# Fitting a minibinder to a basic site on an EVE domain

A surface that mixes positive charges with exposed hydrophobic groups poses a double problem: a binder must displace water from the nonpolar parts without burying a charge that has no partner. The site studied here, on an EVE domain-containing protein from an Actinomycetes bacterium, was such a surface.

Target sequence: MASRSKTAPQRRRLKTQMPKATTWVLTSSPDNHTATRETGFTVIGLKERNRKRAERIEPGDRIVLYLTKEMTFGGSITVTGEMYEDRKKIWPGKPGNPDPYPWRFPTEPEVEIDPESHVPAEKLKDKMQHILKWPVDHWKLAFQGQIREVSDADAKLLLKELRAASRG

Starting 68-residue minibinder: MEDDDDDDDGYTERTVRQIKEALLENGMEPEIVEAILSKLKDEDGYYSEEALLKLVDLYEEVKKKAKQ

All structures and binding outcomes described here were computed by a structure prediction model, not measured.

In the starting design, an acidic N-terminal loop lay against target Lys47, and helix 1 met target Lys140, Leu141 and Gln144. A central loop reached target Asn50, Lys52 and Arg53, while helix 3 ran along target Lys133 to His138. Each mutant was made from, and compared with, the current lead, initially this design. Substitutions always refer to the binder.

## The loops and their neighboring helices

The mutant T12W, Y46V, E49D underperformed in silico. Binder Tyr46 had rested against target Asn50, Arg53 and Gly145 and hydrogen-bonded to the backbone of Gln146; the smaller valine reached only target Arg49. Binder Trp12 lacked threonine's contact with target Leu141, although Asp49 kept the salt bridge to target Lys133. The binder also shifted, and no single substitution could be blamed.

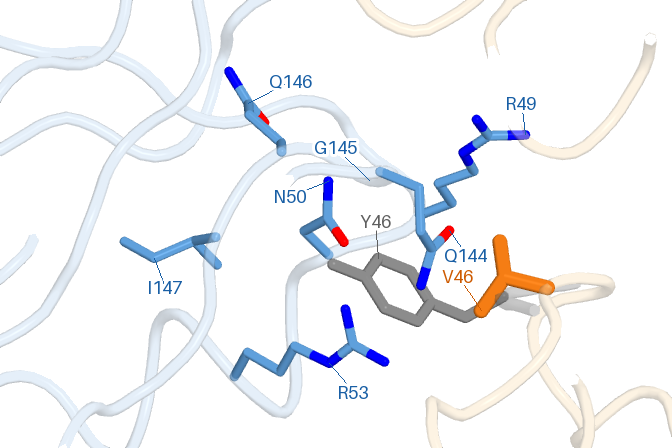
Y46V near target Arg49, Asn50, Arg53 and Gln146, with the old side chain gray, the new one orange and target residues blue. Only one of the repeated predictions is pictured each time, with dashes for its possible hydrogen bonds; only those that persist from model to model count as bonds in the text.

Combining D7E and D9E gave a predicted loss. Binder Asp7 had formed a salt bridge with target Lys47, whereas Glu7 only grazed the surface. Position 9, previously without a steady partner, now paired with target Lys47 and Arg49. Since net charge was unchanged, the placement of the carboxylates probably mattered.

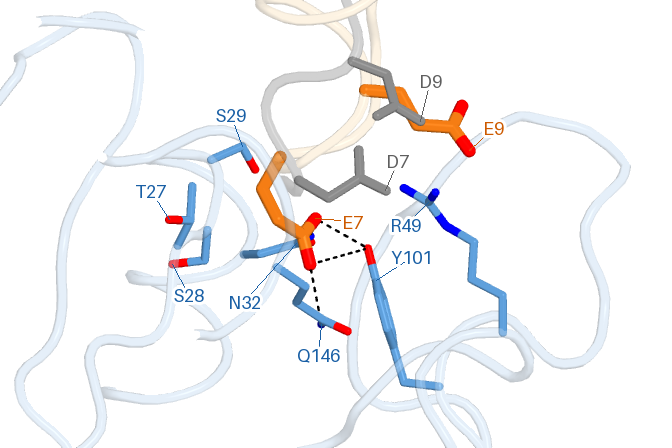
D7E and D9E with target Thr27, Ser29, Arg49 and Gln146.

With Y11Q, D44S and L52D, the binder was far less likely to bind, by the model. It could not be placed reliably, so its new contacts were unknown. Binder Tyr11 had covered target Lys140 and Leu141, Asp44 had paired with target Lys52, and Leu52 had leaned on target Trp134 and Gln144. Burying aspartate against tryptophan would be costly, but that was only one possible cause.

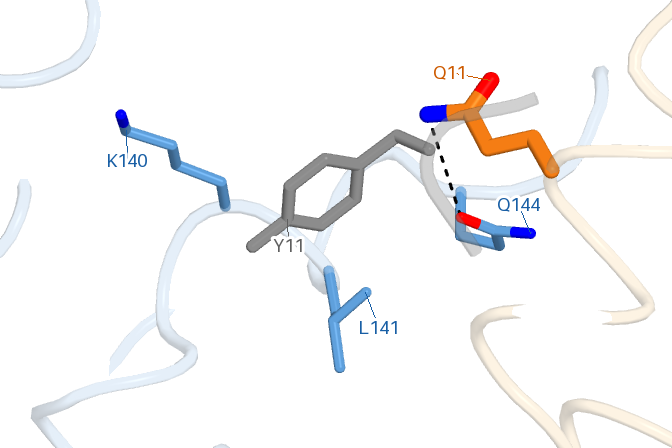
Y11Q beside target Lys140, Leu141 and Gln144.

## Helix 3 and the acidic loop

D6R, E49M and Y59E together were expected to hurt greatly, and no dependable complex emerged. In the current lead, Asp6 hydrogen-bonded to target Asn32 and Tyr101, Glu49 paired with target Lys133, and Tyr59 lay against target His138. Each substitution altered the charge at an occupied site, so any could have contributed.

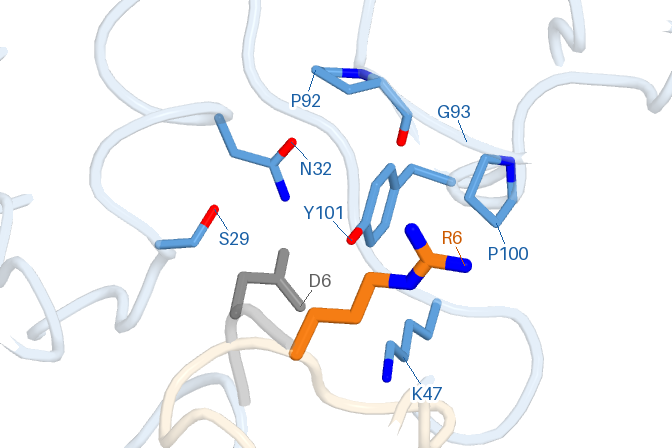
D6R, with the mutant laid onto the earlier design's pose, near target Asn32, Lys47 and Tyr101.

The pair L53E and Y59F produced a large predicted loss. Binder Leu53 had nestled against target Lys133 and Trp134; glutamate stayed beside the tryptophan and gained a salt bridge to the lysine. Binder Phe59 still met target His138. The new ion pair may not have repaid the cost of desolvating a carboxylate, though the missing tyrosine hydroxyl could also have mattered.

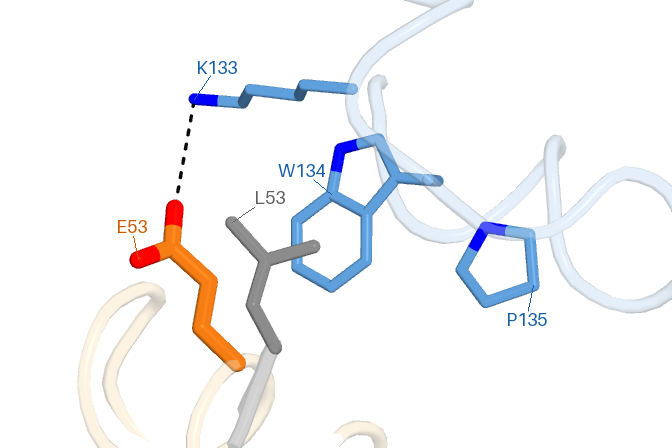
L53E beside target Lys133, Trp134 and Pro135.

The mutant D7S, L52H, E60D was a much poorer predicted binder, with no well-defined position on the target. Serine lacked the charge that had paired binder Asp7 with target Lys47, and histidine brought polarity where Leu52 had met target Trp134. The acid that had hydrogen-bonded to target His138 was also shortened. These effects could not be separated.

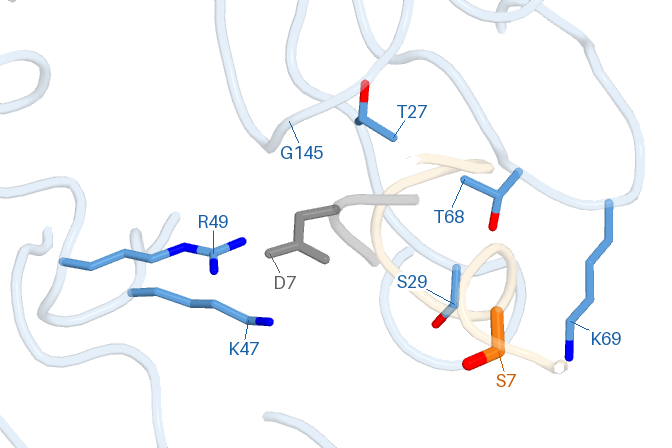
D7S, with the mutant laid onto the earlier design's pose, near target Lys47, Arg49 and Gly145.

Introducing D6R with E49A made binding less likely, by the model. Binder Arg6 exchanged aspartate's hydrogen bonds to target Asn32 and Tyr101 for contact with target Pro92 and a hydrogen bond to the Gly93 backbone. Binder Ala49 lost the salt bridge to target Lys133. Removing acids from two basic regions plausibly weakened the electrostatic match.

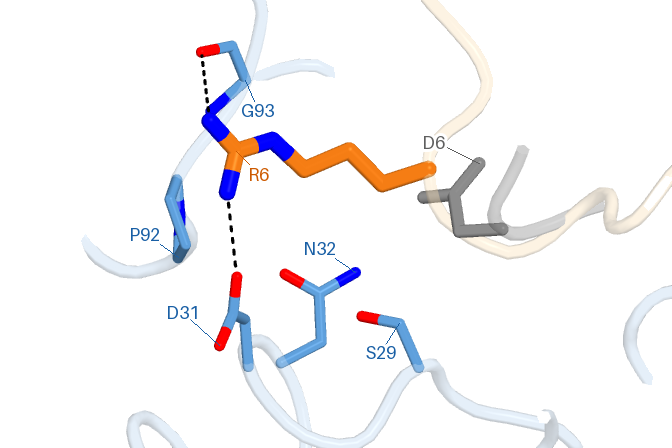
D6R, with the old binder laid onto the new pose, near target Asn32, Pro92 and Gly93.

The combination D7N, L53K, E60D underperformed severely in silico, leaving the binding geometry uncertain. Asparagine could not reproduce the ion pair between binder Asp7 and target Lys47, while Lys53 might have repelled target Lys133, which leucine had touched. The shortened acid at binder position 60 remained another candidate.

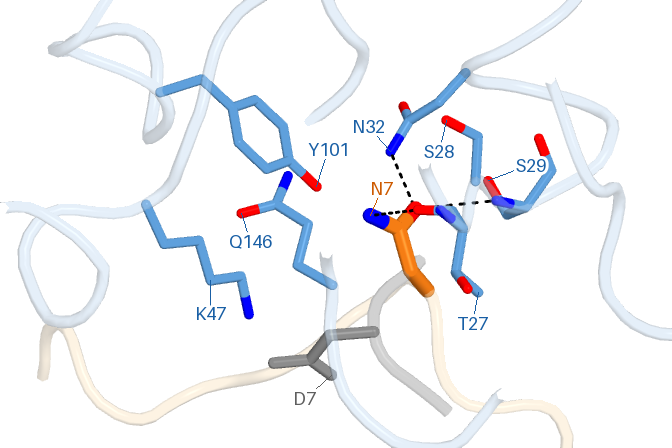
D7N among target Ser29, Asn32, Lys47 and Tyr101.

## Helix 1 and the surrounding contacts

T12W with Y47N brought a large predicted loss. Binder Trp12 again touched target Gln144 but not Leu141. The backbone of binder Tyr47 had hydrogen-bonded to target Gln144, whereas Asn47 merely brushed target Arg53. The binder shifted, moving its Leu52 from target Gln144 to Leu141. Either substitution might have disturbed the fit around the glutamine.

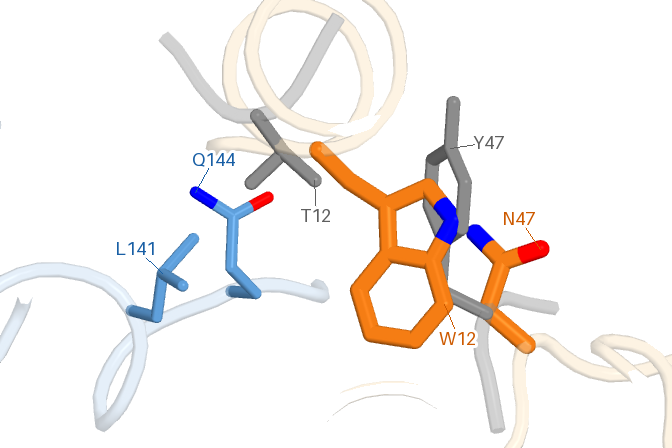
T12W and Y47N with target Leu141 and Gln144.

The mutant D8N, D9S, Y11L outperformed in silico and became the current lead. Binder Asp8 had only skimmed the target, but Asn8 settled against target Thr68, Phe143 and Gln144 and hydrogen-bonded to the Phe143 backbone. Binder Leu11 retained tyrosine's contacts with target Lys140 and Leu141, and Ser9 had no steady partner. The binder repositioned, gaining a hydrogen bond from its Asp5 backbone to target Thr68 while its central loop left target Asn50 and Lys52. Leucine may have fitted the nonpolar patch more closely, and an amide can donate hydrogen bonds as a carboxylate cannot, but the credit belonged to the set.

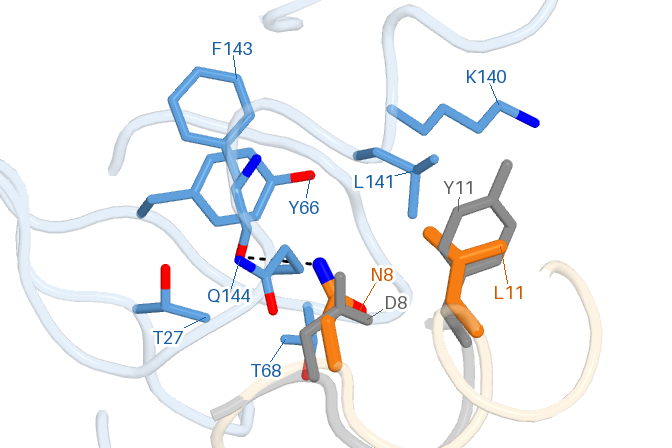
D8N and Y11L with target Thr68, Lys140, Leu141 and Phe143.

Adding D3Y, E49V and Y59F to the new lead was expected to hurt. Binder Val49 still touched target Trp134 but lacked glutamate's salt bridge to Lys133. Position 3 stayed at the fringe, and Phe59 remained against target His138. The broken ion pair was the clearest explanation, though it was not tested alone.

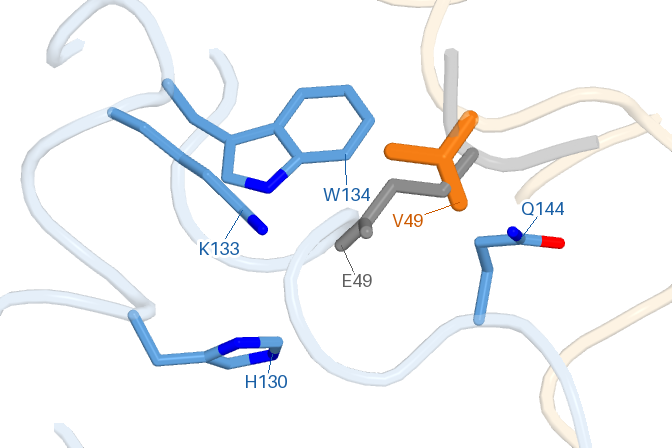
E49V near target His130, Lys133, Trp134 and Gln144.

D6E and L11E made a far poorer predicted binder. Like aspartate in the current lead, binder Glu6 paired with target Lys47 and hydrogen-bonded to Tyr101. Binder Glu11, however, lost leucine's contact with target Leu141, and the hydrogen bond from binder Asn8 moved from the backbone of target Phe143 to that of Lys140. This suggested that position 11 needed a hydrophobic group despite the nearby lysine.

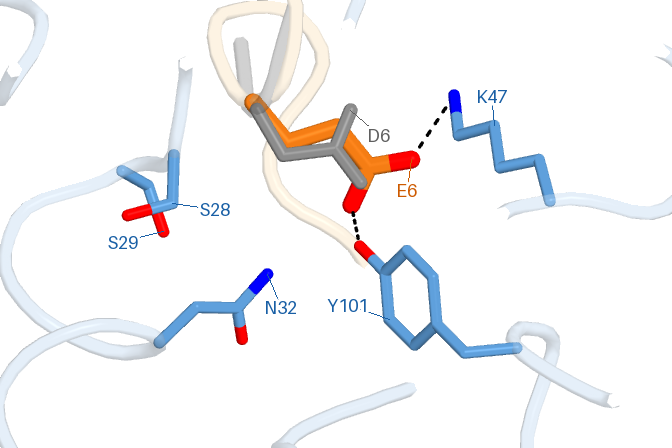
D6E with target Ser29, Asn32, Lys47 and Tyr101.

The mutant D3E, N8D, E13R performed about the same in silico and was not retained. Binder Asp8 lost the hydrogen bond to target Phe143, while Thr12 gained one to target Gln144; positions 3 and 13 made little or no contact. The asparagine therefore appeared dispensable here, pointing tentatively to Leu11 or Ser9 as the source of the earlier gain.

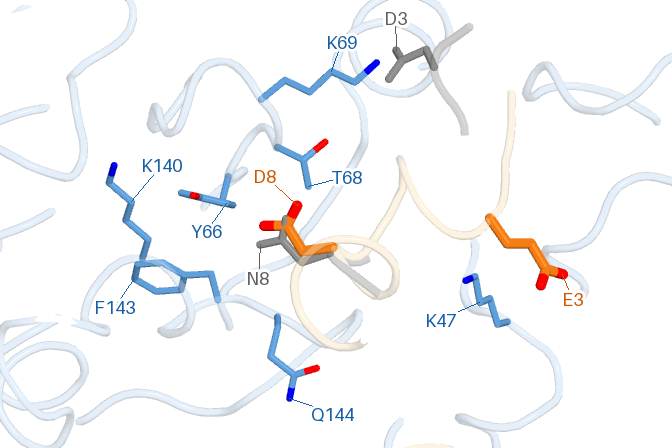
N8D and D3E with target Lys47, Thr68, Phe143 and Gln144.

T12V with D44Y gave a predicted gain, and both substitutions entered the current lead. Binder Thr12 had been only loosely engaged, whereas Val12 sat against target Gln144. Binder Asp44 no longer had a steady partner, but Tyr44 lay on target Arg49. Valine replaces a hydroxyl with a methyl at similar size, and aromatic rings associate well with arginine, so either or both could have helped.

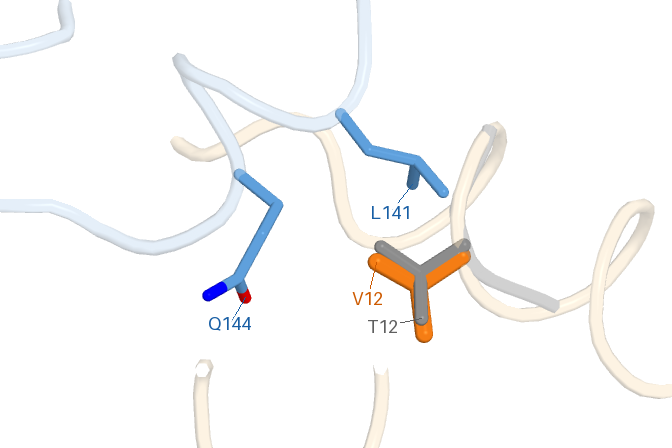
T12V beside target Leu141 and Gln144.

## The rim of the interface

T15V and K20R left predicted binding essentially unchanged and were not kept. Binder Val15 made fuller contact with target His138 and Leu141 than threonine had, while position 20 stayed unengaged. The contacts did not explain why the added packing brought no benefit.

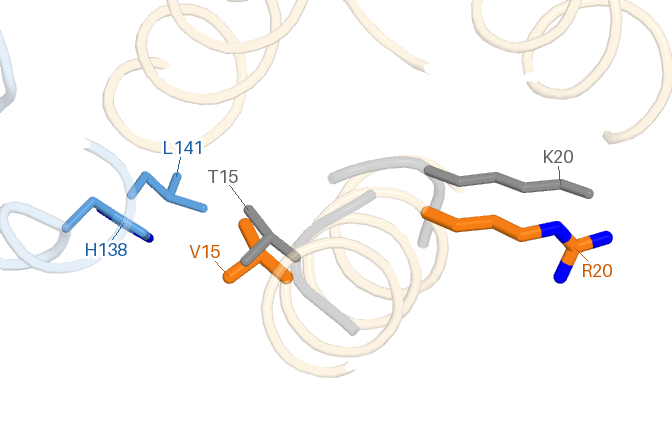
T15V and K20R with target His138 and Leu141.

T15V combined with Q18E and D57N was neutral in silico, so the current lead stood. Binder Val15 again met target His138 and Leu141. Binder positions 18 and 57 remained at the edges of target His138 and Pro135, respectively. Even a new salt bridge between binder Asp4 and target Lys94 came with no net advantage.

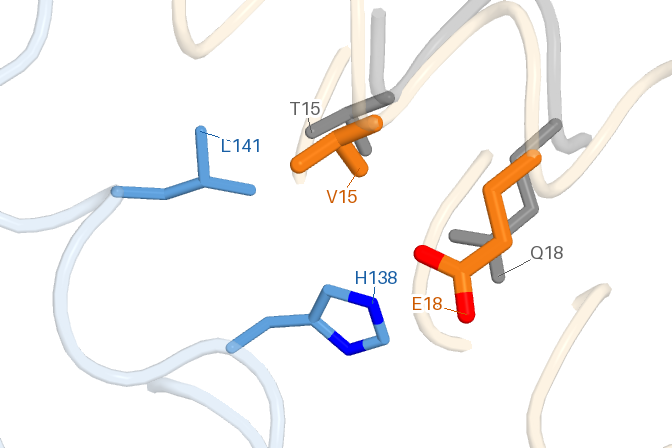
T15V and Q18E near target His138 and Leu141.

The mutant E13R, L40Q, K67Q was about as likely to bind as the current lead, by the model, and was set aside. None of the original side chains had steady target contacts, nor did either glutamine. Binder Arg13 approached the like charge of target Lys94 without evident penalty, perhaps because water screened the pair.

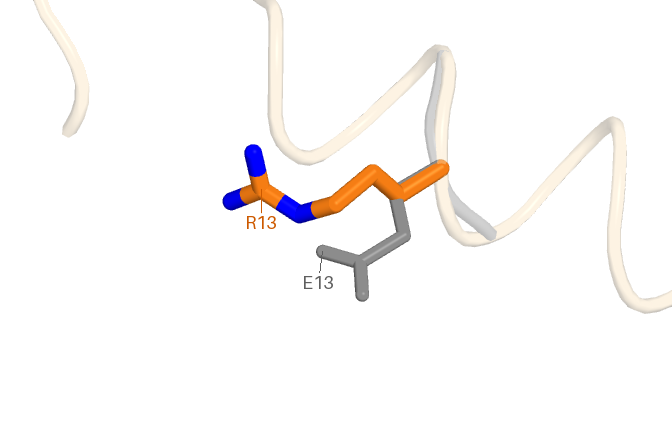
E13R, with no target residue close enough to be drawn.

D5P with D57N underperformed in silico. Binder Pro5 kept the backbone hydrogen bond to target Thr68 and added contact with target Ser29. Its neighbor Asp6, however, traded the salt bridge to target Lys47 for hydrogen bonds to target Ser29 and Asn32. Because the peripheral D57N had been tolerated in another combination, proline was the likelier cause, possibly by restricting the loop's shape.

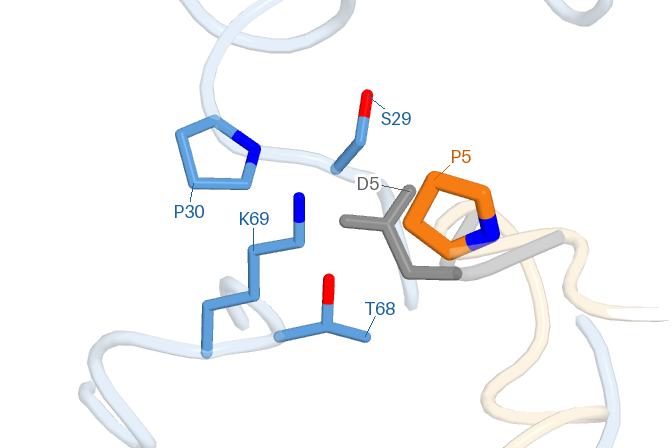
D5P beside target Ser29, Pro30, Thr68 and Lys69.

## The interface as a whole

The best design carried D8N, D9S, Y11L, T12V and D44Y and was a far better predicted binder than the starting design.

Final sequence: MEDDDDDNSGLVERTVRQIKEALLENGMEPEIVEAILSKLKDEYGYYSEEALLKLVDLYEEVKKKAKQ

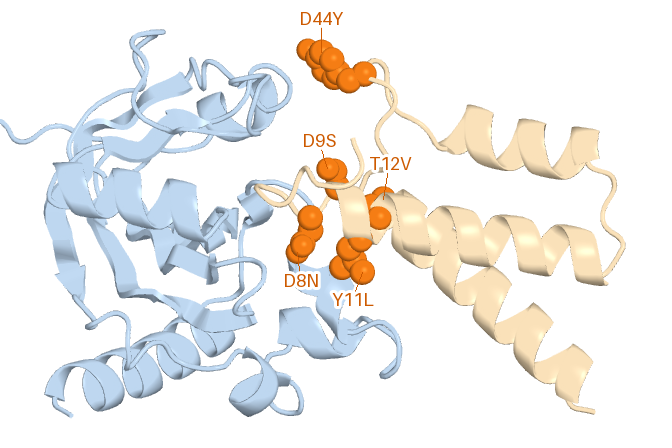
The whole final complex, with the target pale blue, the binder pale orange and side chains that differ from the start as orange spheres.

Although substitutions were always tested in groups, a pattern emerged. The predictions favored well-placed acids: binder Asp6 at target Lys47 and Tyr101, binder Asp7 at target Lys47 and Arg49, and binder Glu49 at target Lys133. Binder position 8 accepted asparagine or aspartate.

For packing, they favored binder Leu11 on target Lys140 and Leu141, a compact Val12 on target Gln144, and binder Leu52 and Leu53 on target Trp134. Tyrosines at binder positions 44 and 46 lay against target Arg49. Binder Val56, never varied, and Tyr59 covered target His138, with binder Glu60 alongside.

The predictions disfavored combinations that put charged or polar groups at binder positions 11, 52 or 53, tryptophan at 12 or proline at 5, or that removed or displaced the anchoring acids. Extra contacts at the rim offered little. By the model, this target preferred acids that reached its basic side chains and hydrophobic groups of moderate size over its nonpolar patches.